A site made of a β-strand flanked by loops poses a double chemical problem: a binder must satisfy exposed backbone hydrogen-bonding groups while also covering greasy side chains set among charged ones. Here that site belonged to a PAAR motif-containing protein from Andreprevotia lacus DSM 23236, and the binder was an 81-residue miniprotein. All structures and outcomes below were computed, and none was tested experimentally.

Target sequence: MGARHIACVGDLTTTGGVVLPHGANTTLLFGRRTAIIGGMATCLACKGVGTIAKSGGARRLIGDGKEVALHDDIVQCACPSPPKVIAGQHDSSYTDQA

Starting binder: DTVTERIPFPSSLADELAGLASLRAERRRLRDGRYEFTGEFEVRGLPVRIRARATSDSPEDIDEFQRMFIESAVRYVRELQ

Predicted starting complex, target first:
Amino acid sequence: MGARHIACVGDLTTTGGVVLPHGANTTLLFGRRTAIIGGMATCLACKGVGTIAKSGGARRLIGDGKEVALHDDIVQCACPSPPKVIAGQHDSSYTDQA
Amino acid sequence: DTVTERIPFPSSLADELAGLASLRAERRRLRDGRYEFTGEFEVRGLPVRIRARATSDSPEDIDEFQRMFIESAVRYVRELQ
């Protein structure tokens, strides 16, 4: 798995959804809170809200006790094919080589 | 035109890491004036290799990213024990 950008609150998804604020006091990354595994994102295709889950490697950066979401992590919603988070800032990256 | 600074691993973990894992962390000032953090954490004898990189105009952003990386490394060392 190559390097992946870190996702943040406000990032979009492949179905036009948006990563929602999660209320956790997580690290600000370049002025935006990091998205977390277990956080929520909207989905325009199924017109609902889903939960952000890991895709790819399981080890993550941890900010204030929460695992950070990455570009291409999935949104578990009603869509038959889960939408993916699109990291909007490209000045950070993370690699978890198993 | 770059200045590289090695970031010391917290002393409370140095003894825990001896022979088990390695942590490398560096902060650089880039030619365009931005700051770059790079970090790498490996566990000896296991296929665990974590790398993280960030760049920013703000040294405070790099400080926050460094803190997050160190916290992550600490957690993984403690999970090995």

The binder's fourth strand paired with target residues D91 to Q97, while its second helix lay against the target loop from R59 to G65. Each design was made from, and compared with, the template, meaning the best design so far.

With R49M, in the pairing strand, the binder was expected to be about as strong as before. Methionine kept the backbone hydrogen bond to target Q97 and added a contact with A98, which brought no evident benefit.

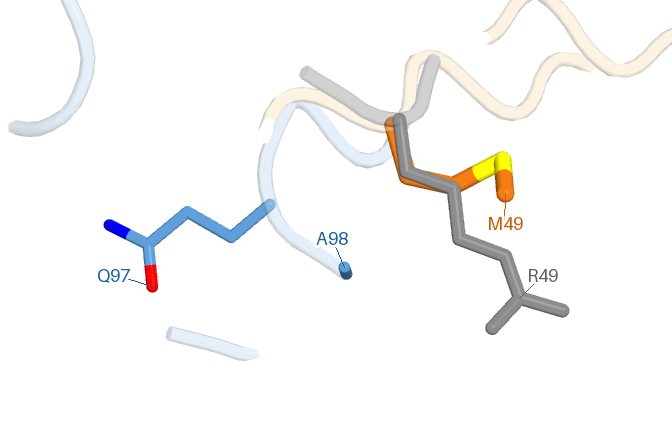
R49M beside target Q97 and A98, with the old side chain gray, the new one orange and target residues blue. These views use one predicted model apiece and draw its polar contacts as dashes; a bond that most other predictions lack is treated as absent in the text.

R51V likewise left predicted binding essentially unchanged. Valine gave up arginine's packing against target T95 but retained the backbone bond to it, suggesting that the main chain mattered more here.

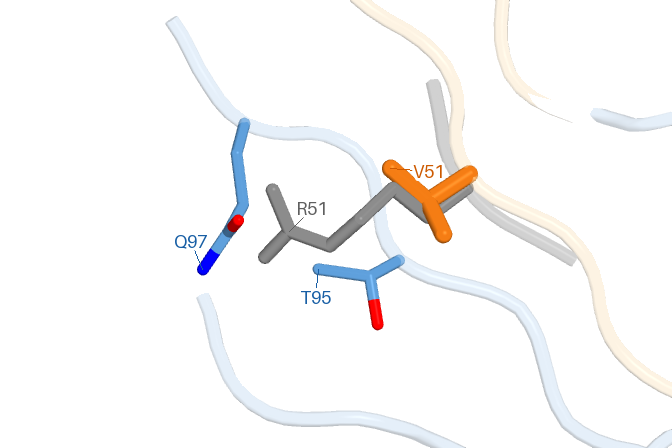
R51V with target T95 and Q97.

Combining R51Y, E64D, M68Q and Y76S was expected to give a much weaker binder. No reliable complex emerged. Methionine had covered target L61, I62 and G63, and tyrosine had rested on R59 and bonded to the R60 backbone. Losing both large helix side chains may have hurt, though the mutations could not be separated.

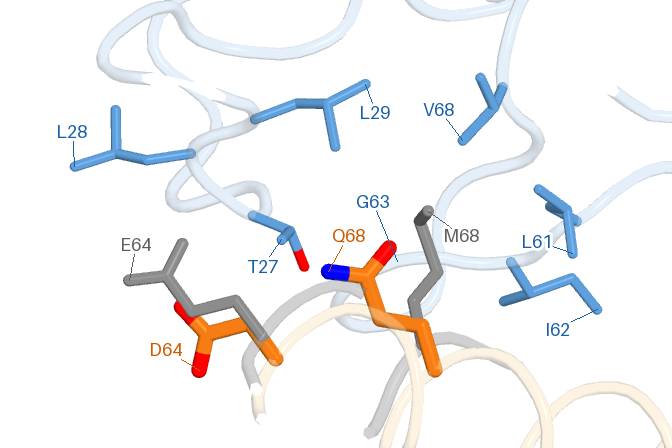
M68Q and E64D, laid onto the template's pose, near target T27, L29, L61 and I62.

P47E, V48I, R49H and F65K together also weakened predicted binding greatly. The binder's placement became uncertain. F65K put a charge where a ring had lain against target I6 and L61, a plausible cost, but the changes at the start of the strand may have contributed.

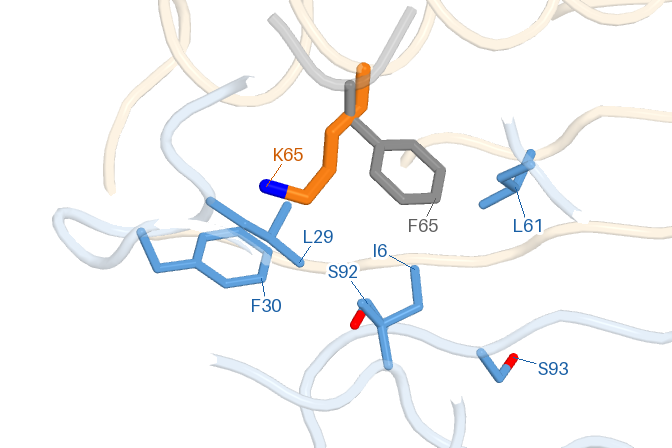
F65K, laid onto the template's pose, near target I6, L29 and L61.

The design carrying R49Q, D61H, E71Q and S72H was expected to be far weaker. It could not be placed with confidence. In the template, binder E71 bonded to the backbone of target D64 and G65, and S72 to that of I62. A bulky histidine might not fit where serine approached the loop so closely.

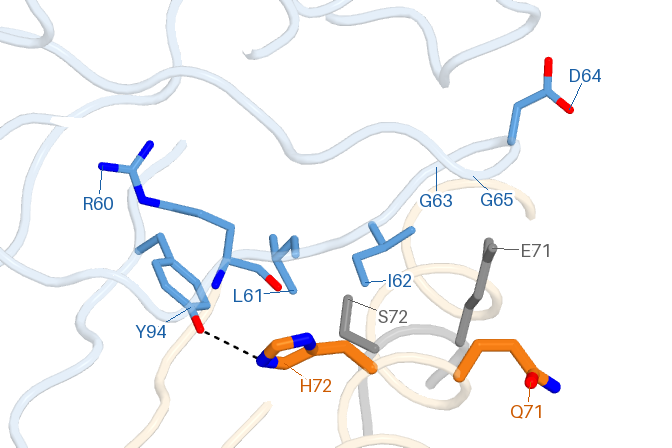
S72H and E71Q beside the target loop from R60 to G65.

For I50D, D61L, M68V and Y76E, the prediction was a much weaker binder. Again there was no dependable structure. The mutations put carboxylates where side chains had packed against target Y94 and R59, and shortened the residue covering L61, any of which could have been costly.

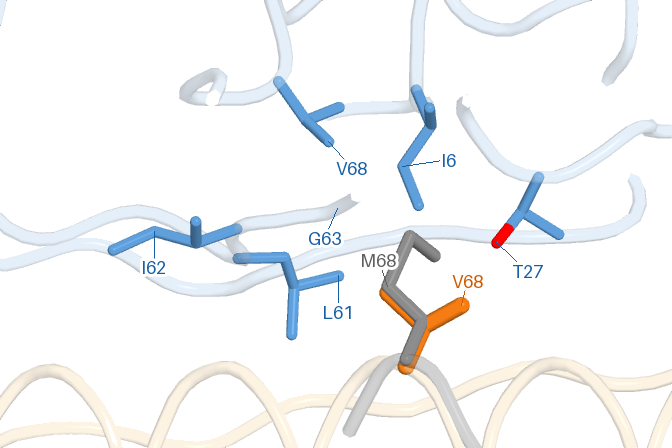
M68V near target L61, I62 and G63.

R53L alone was expected to make a weaker binder. Arginine's backbone had paired with target S93, and with leucine the binding mode was unresolved. Since leucine offers the same backbone groups, the contacts did not explain the loss.

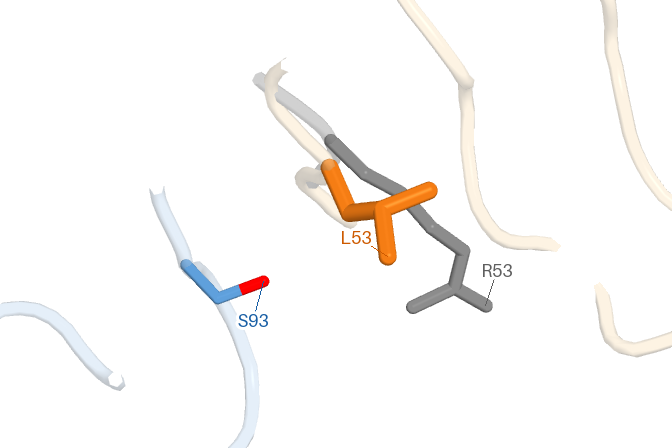
R53L with target S93.

F65Y, on the helix, made no appreciable difference to expected binding. Tyrosine kept phenylalanine's contacts with target I6 and L61, reached L29 and S92, and hydrogen-bonded to the S93 backbone. The new bond may only have repaid the cost of taking a hydroxyl out of water.

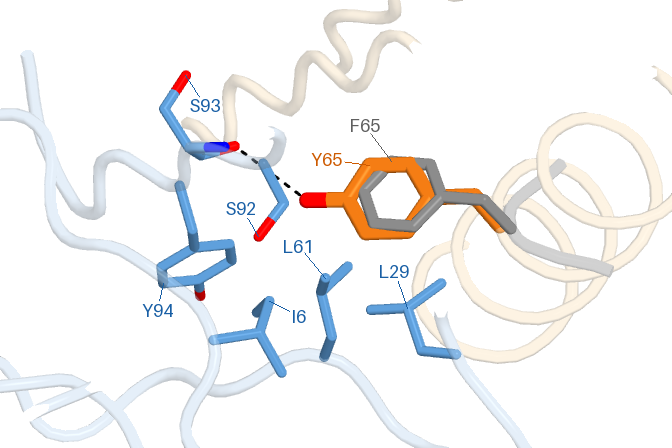
F65Y among target I6, L29, L61, S92 and S93.

The R67A design was expected to bind much like the template. Neither side chain at this helix position touched the target consistently.

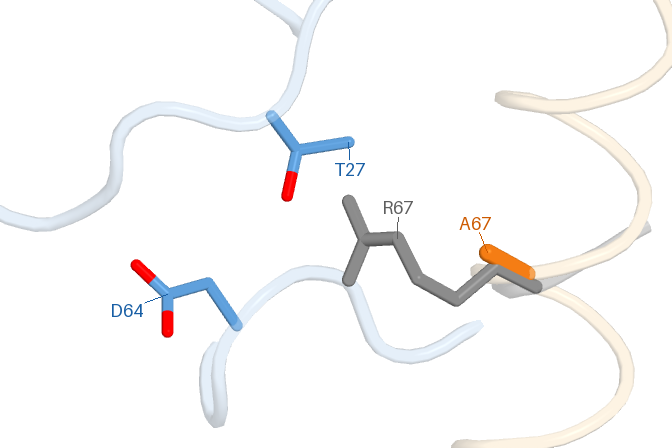
R67A with target T27 and D64.

A54L, in the pairing strand, was expected to produce a much stronger binder. Alanine had touched only target S92, whereas leucine reached L29 and F30, probably burying hydrophobic surface that a methyl group could not cover. Binder D61 also settled against target L29, and I50 against R59. This design became the template.

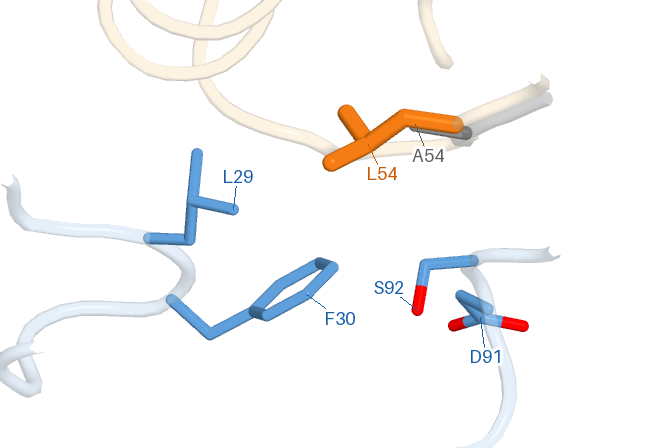
A54L with target L29, F30, D91 and S92.

Adding D1G, I50A, R51E and S72T gave what was expected to be a stronger binder. Threonine kept serine's contact with target L61 and its bond to the I62 backbone, and also reached Y94. Alanine still touched Y94 but no longer R59, glutamate preserved the pairing with T95, and position 1 stayed clear of the target. Binder Y76 exchanged its bond to the target R60 backbone for one to Y94. The gain may have reflected a better fit around that tyrosine, though no single mutation could be credited. All four were carried into the new template.

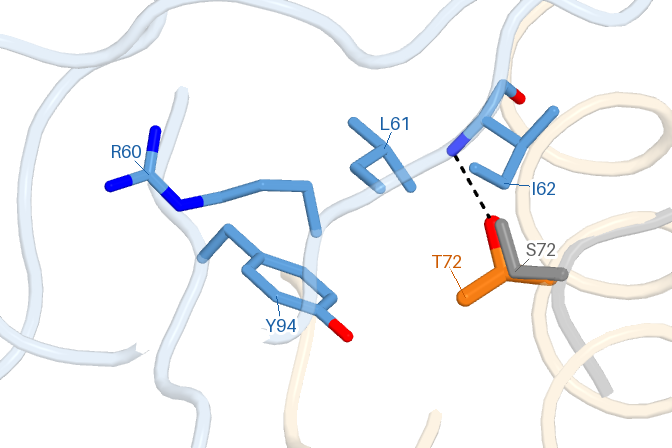
S72T with target R60, L61, I62 and Y94.

Predicted binding held steady with A52L. Alanine had only grazed the target strand, while leucine packed against target L61 and Y94. Binder A50 and T72 lost their hold on Y94, however, so one contact seemed to replace others.

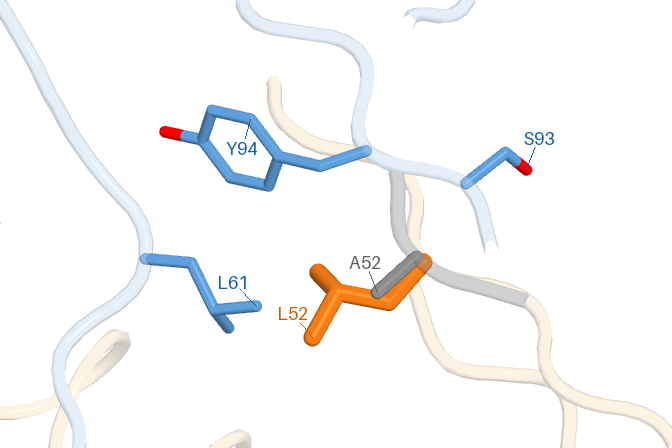
A52L with target L61, S93 and Y94.

A weaker binder was expected from E51N, R53K, T55V and M68L. Positions 51 and 53 kept their backbone pairing, while valine traded threonine's backbone bond to target D91 for packing there and a bond to S92. Leucine retained target L61 and G63 but missed T27 and L29, which methionine had reached, and binder F65 lost target I6. Poorer hydrophobic coverage was one possible cause.

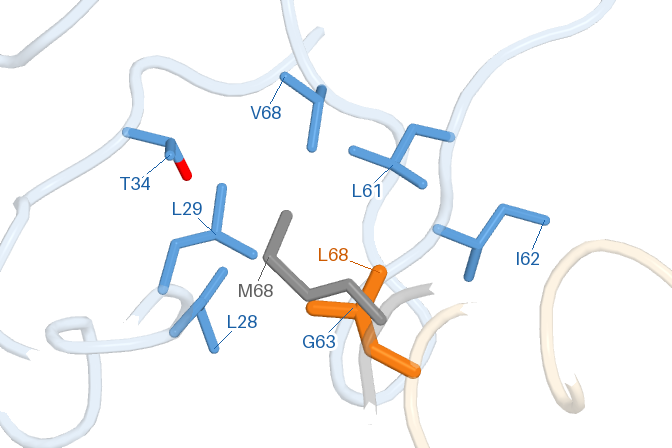
M68L near target L29, L61, I62 and G63.

M68Q by itself was expected to be a much weaker binder. Glutamine hydrogen-bonded to target T27 and still touched L61 and G63, but lost methionine's contact with L29, as did binder D61 and E64 with that same leucine. An amide apparently suited the space between the target's leucines poorly, which may also help explain the earlier combination containing it.

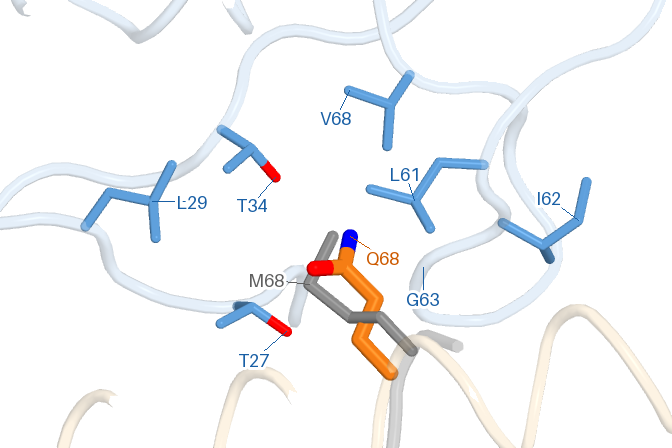
M68Q among target T27, L29, L61 and G63.

T38I left the expected strength about where it was. This position, in the third strand, had no lasting contact with the target before or after.

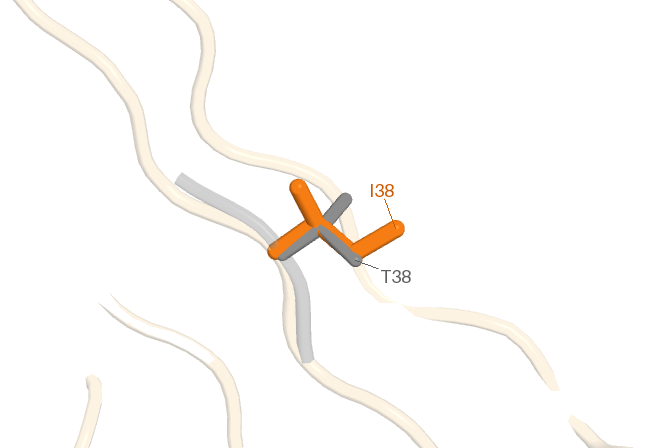
T38I, with no target residue close enough to draw.

Together, V48T, A52T, L54I and F69M were expected to weaken the binder. T48 hydrogen-bonded to target R59, which valine had packed against, while positions 52 and 69 remained peripheral. Isoleucine touched target I6 and S92 but lost leucine's L29 and F30, and binder S56 and D61 also let go of that patch. Branching nearer the backbone may have been the problem, although this was not isolated.

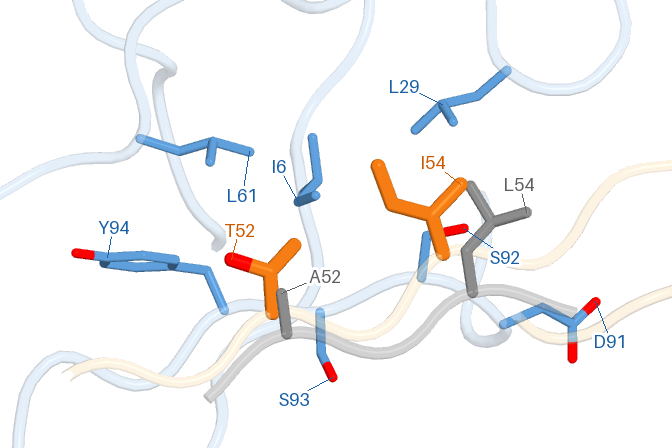
L54I and A52T with target I6, L29, L61, S92 and Y94.

P47V, in the loop before the pairing strand, was expected to yield a weaker binder. Both residues merely brushed target Q97 and A98. Farther away, binder Y76 lost its bonds to target Y94 and D96, T72 left Y94, and E71 came close to the like charge of target D64. Proline's rigidity may have helped keep strand and helix aligned.

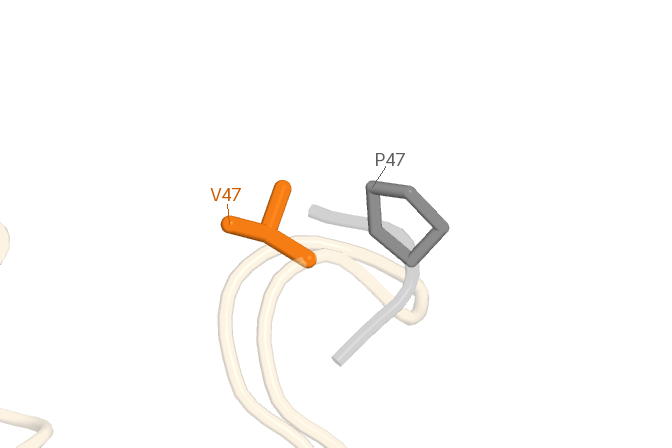
P47V, with no target residue near enough to show.

Restoring arginine with E51R had no real effect on predicted binding. The backbone bond to target T95 persisted with either charge, suggesting that R51E had contributed little to the earlier gain.

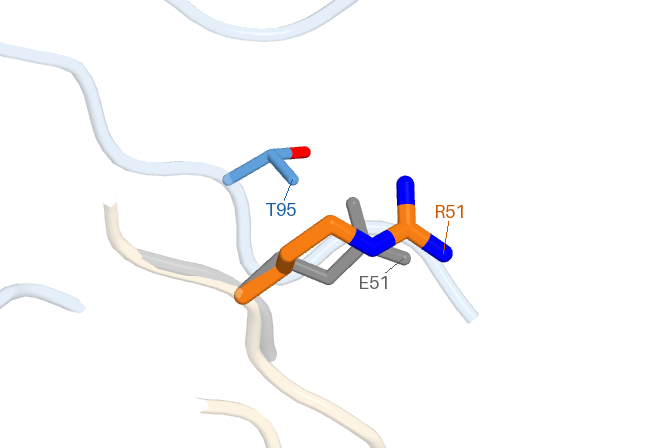
E51R with target T95.

With D61L, the helix mutation was expected to leave a weaker binder. Aspartate had packed against target L29 and hydrogen-bonded to the F30 backbone. Leucine touched both residues but lost the bond, while binder S56 lost target F30, and E64 and M68 lost L29. The polar anchor probably helped position its neighbors.

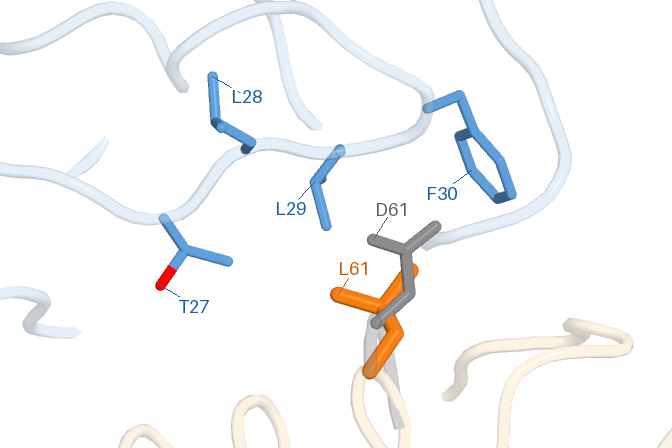
D61L with target T27, L28, L29 and F30.

The best design overall carried A54L together with D1G, I50A, R51E and S72T. It was expected to be a much stronger binder than the starting design, and its interface was modelled with confidence.

Final binder: GTVTERIPFPSSLADELAGLASLRAERRRLRDGRYEFTGEFEVRGLPVRAEARLTSDSPEDIDEFQRMFIETAVRYVRELQ

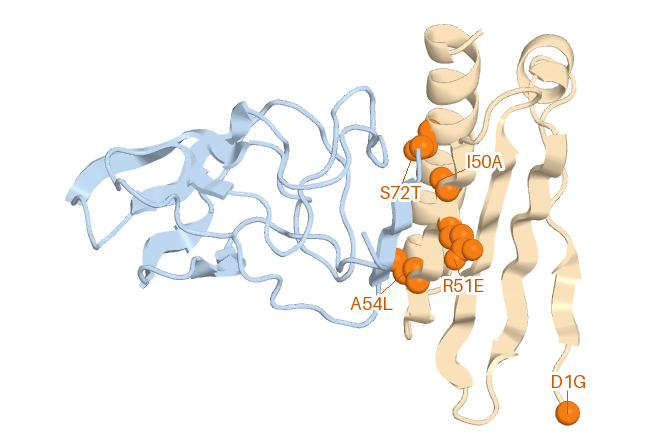
The final complex, target pale blue and binder pale orange, with side chains that differ from the start as orange spheres.

For this target, the predictions favored a strand paired with target D91 to Q97 through the backbones of binder positions 49, 51, 53 and 55, next to a hydrophobic cluster. Leucine at binder position 54 covered target L29 and F30, methionine at 68 spanned L29 and L61, and an aromatic ring at 65 met I6 and L61. Around these, the favored design used polar groups to hold target backbone: binder D61 to F30, E71 to D64 and G65, and T72 to I62. Binder Y76 bonded to target Y94 and D96, and R34 formed a salt bridge with target D91.

Binder positions 38, 49, 51, 52 and 67 tolerated the single mutations tried. The predictions argued against glutamine at 68, leucine at 53 or 61, and valine in place of proline at 47. Added hydrophobic bulk was favored where it reached new target surface, but not where it displaced existing contacts.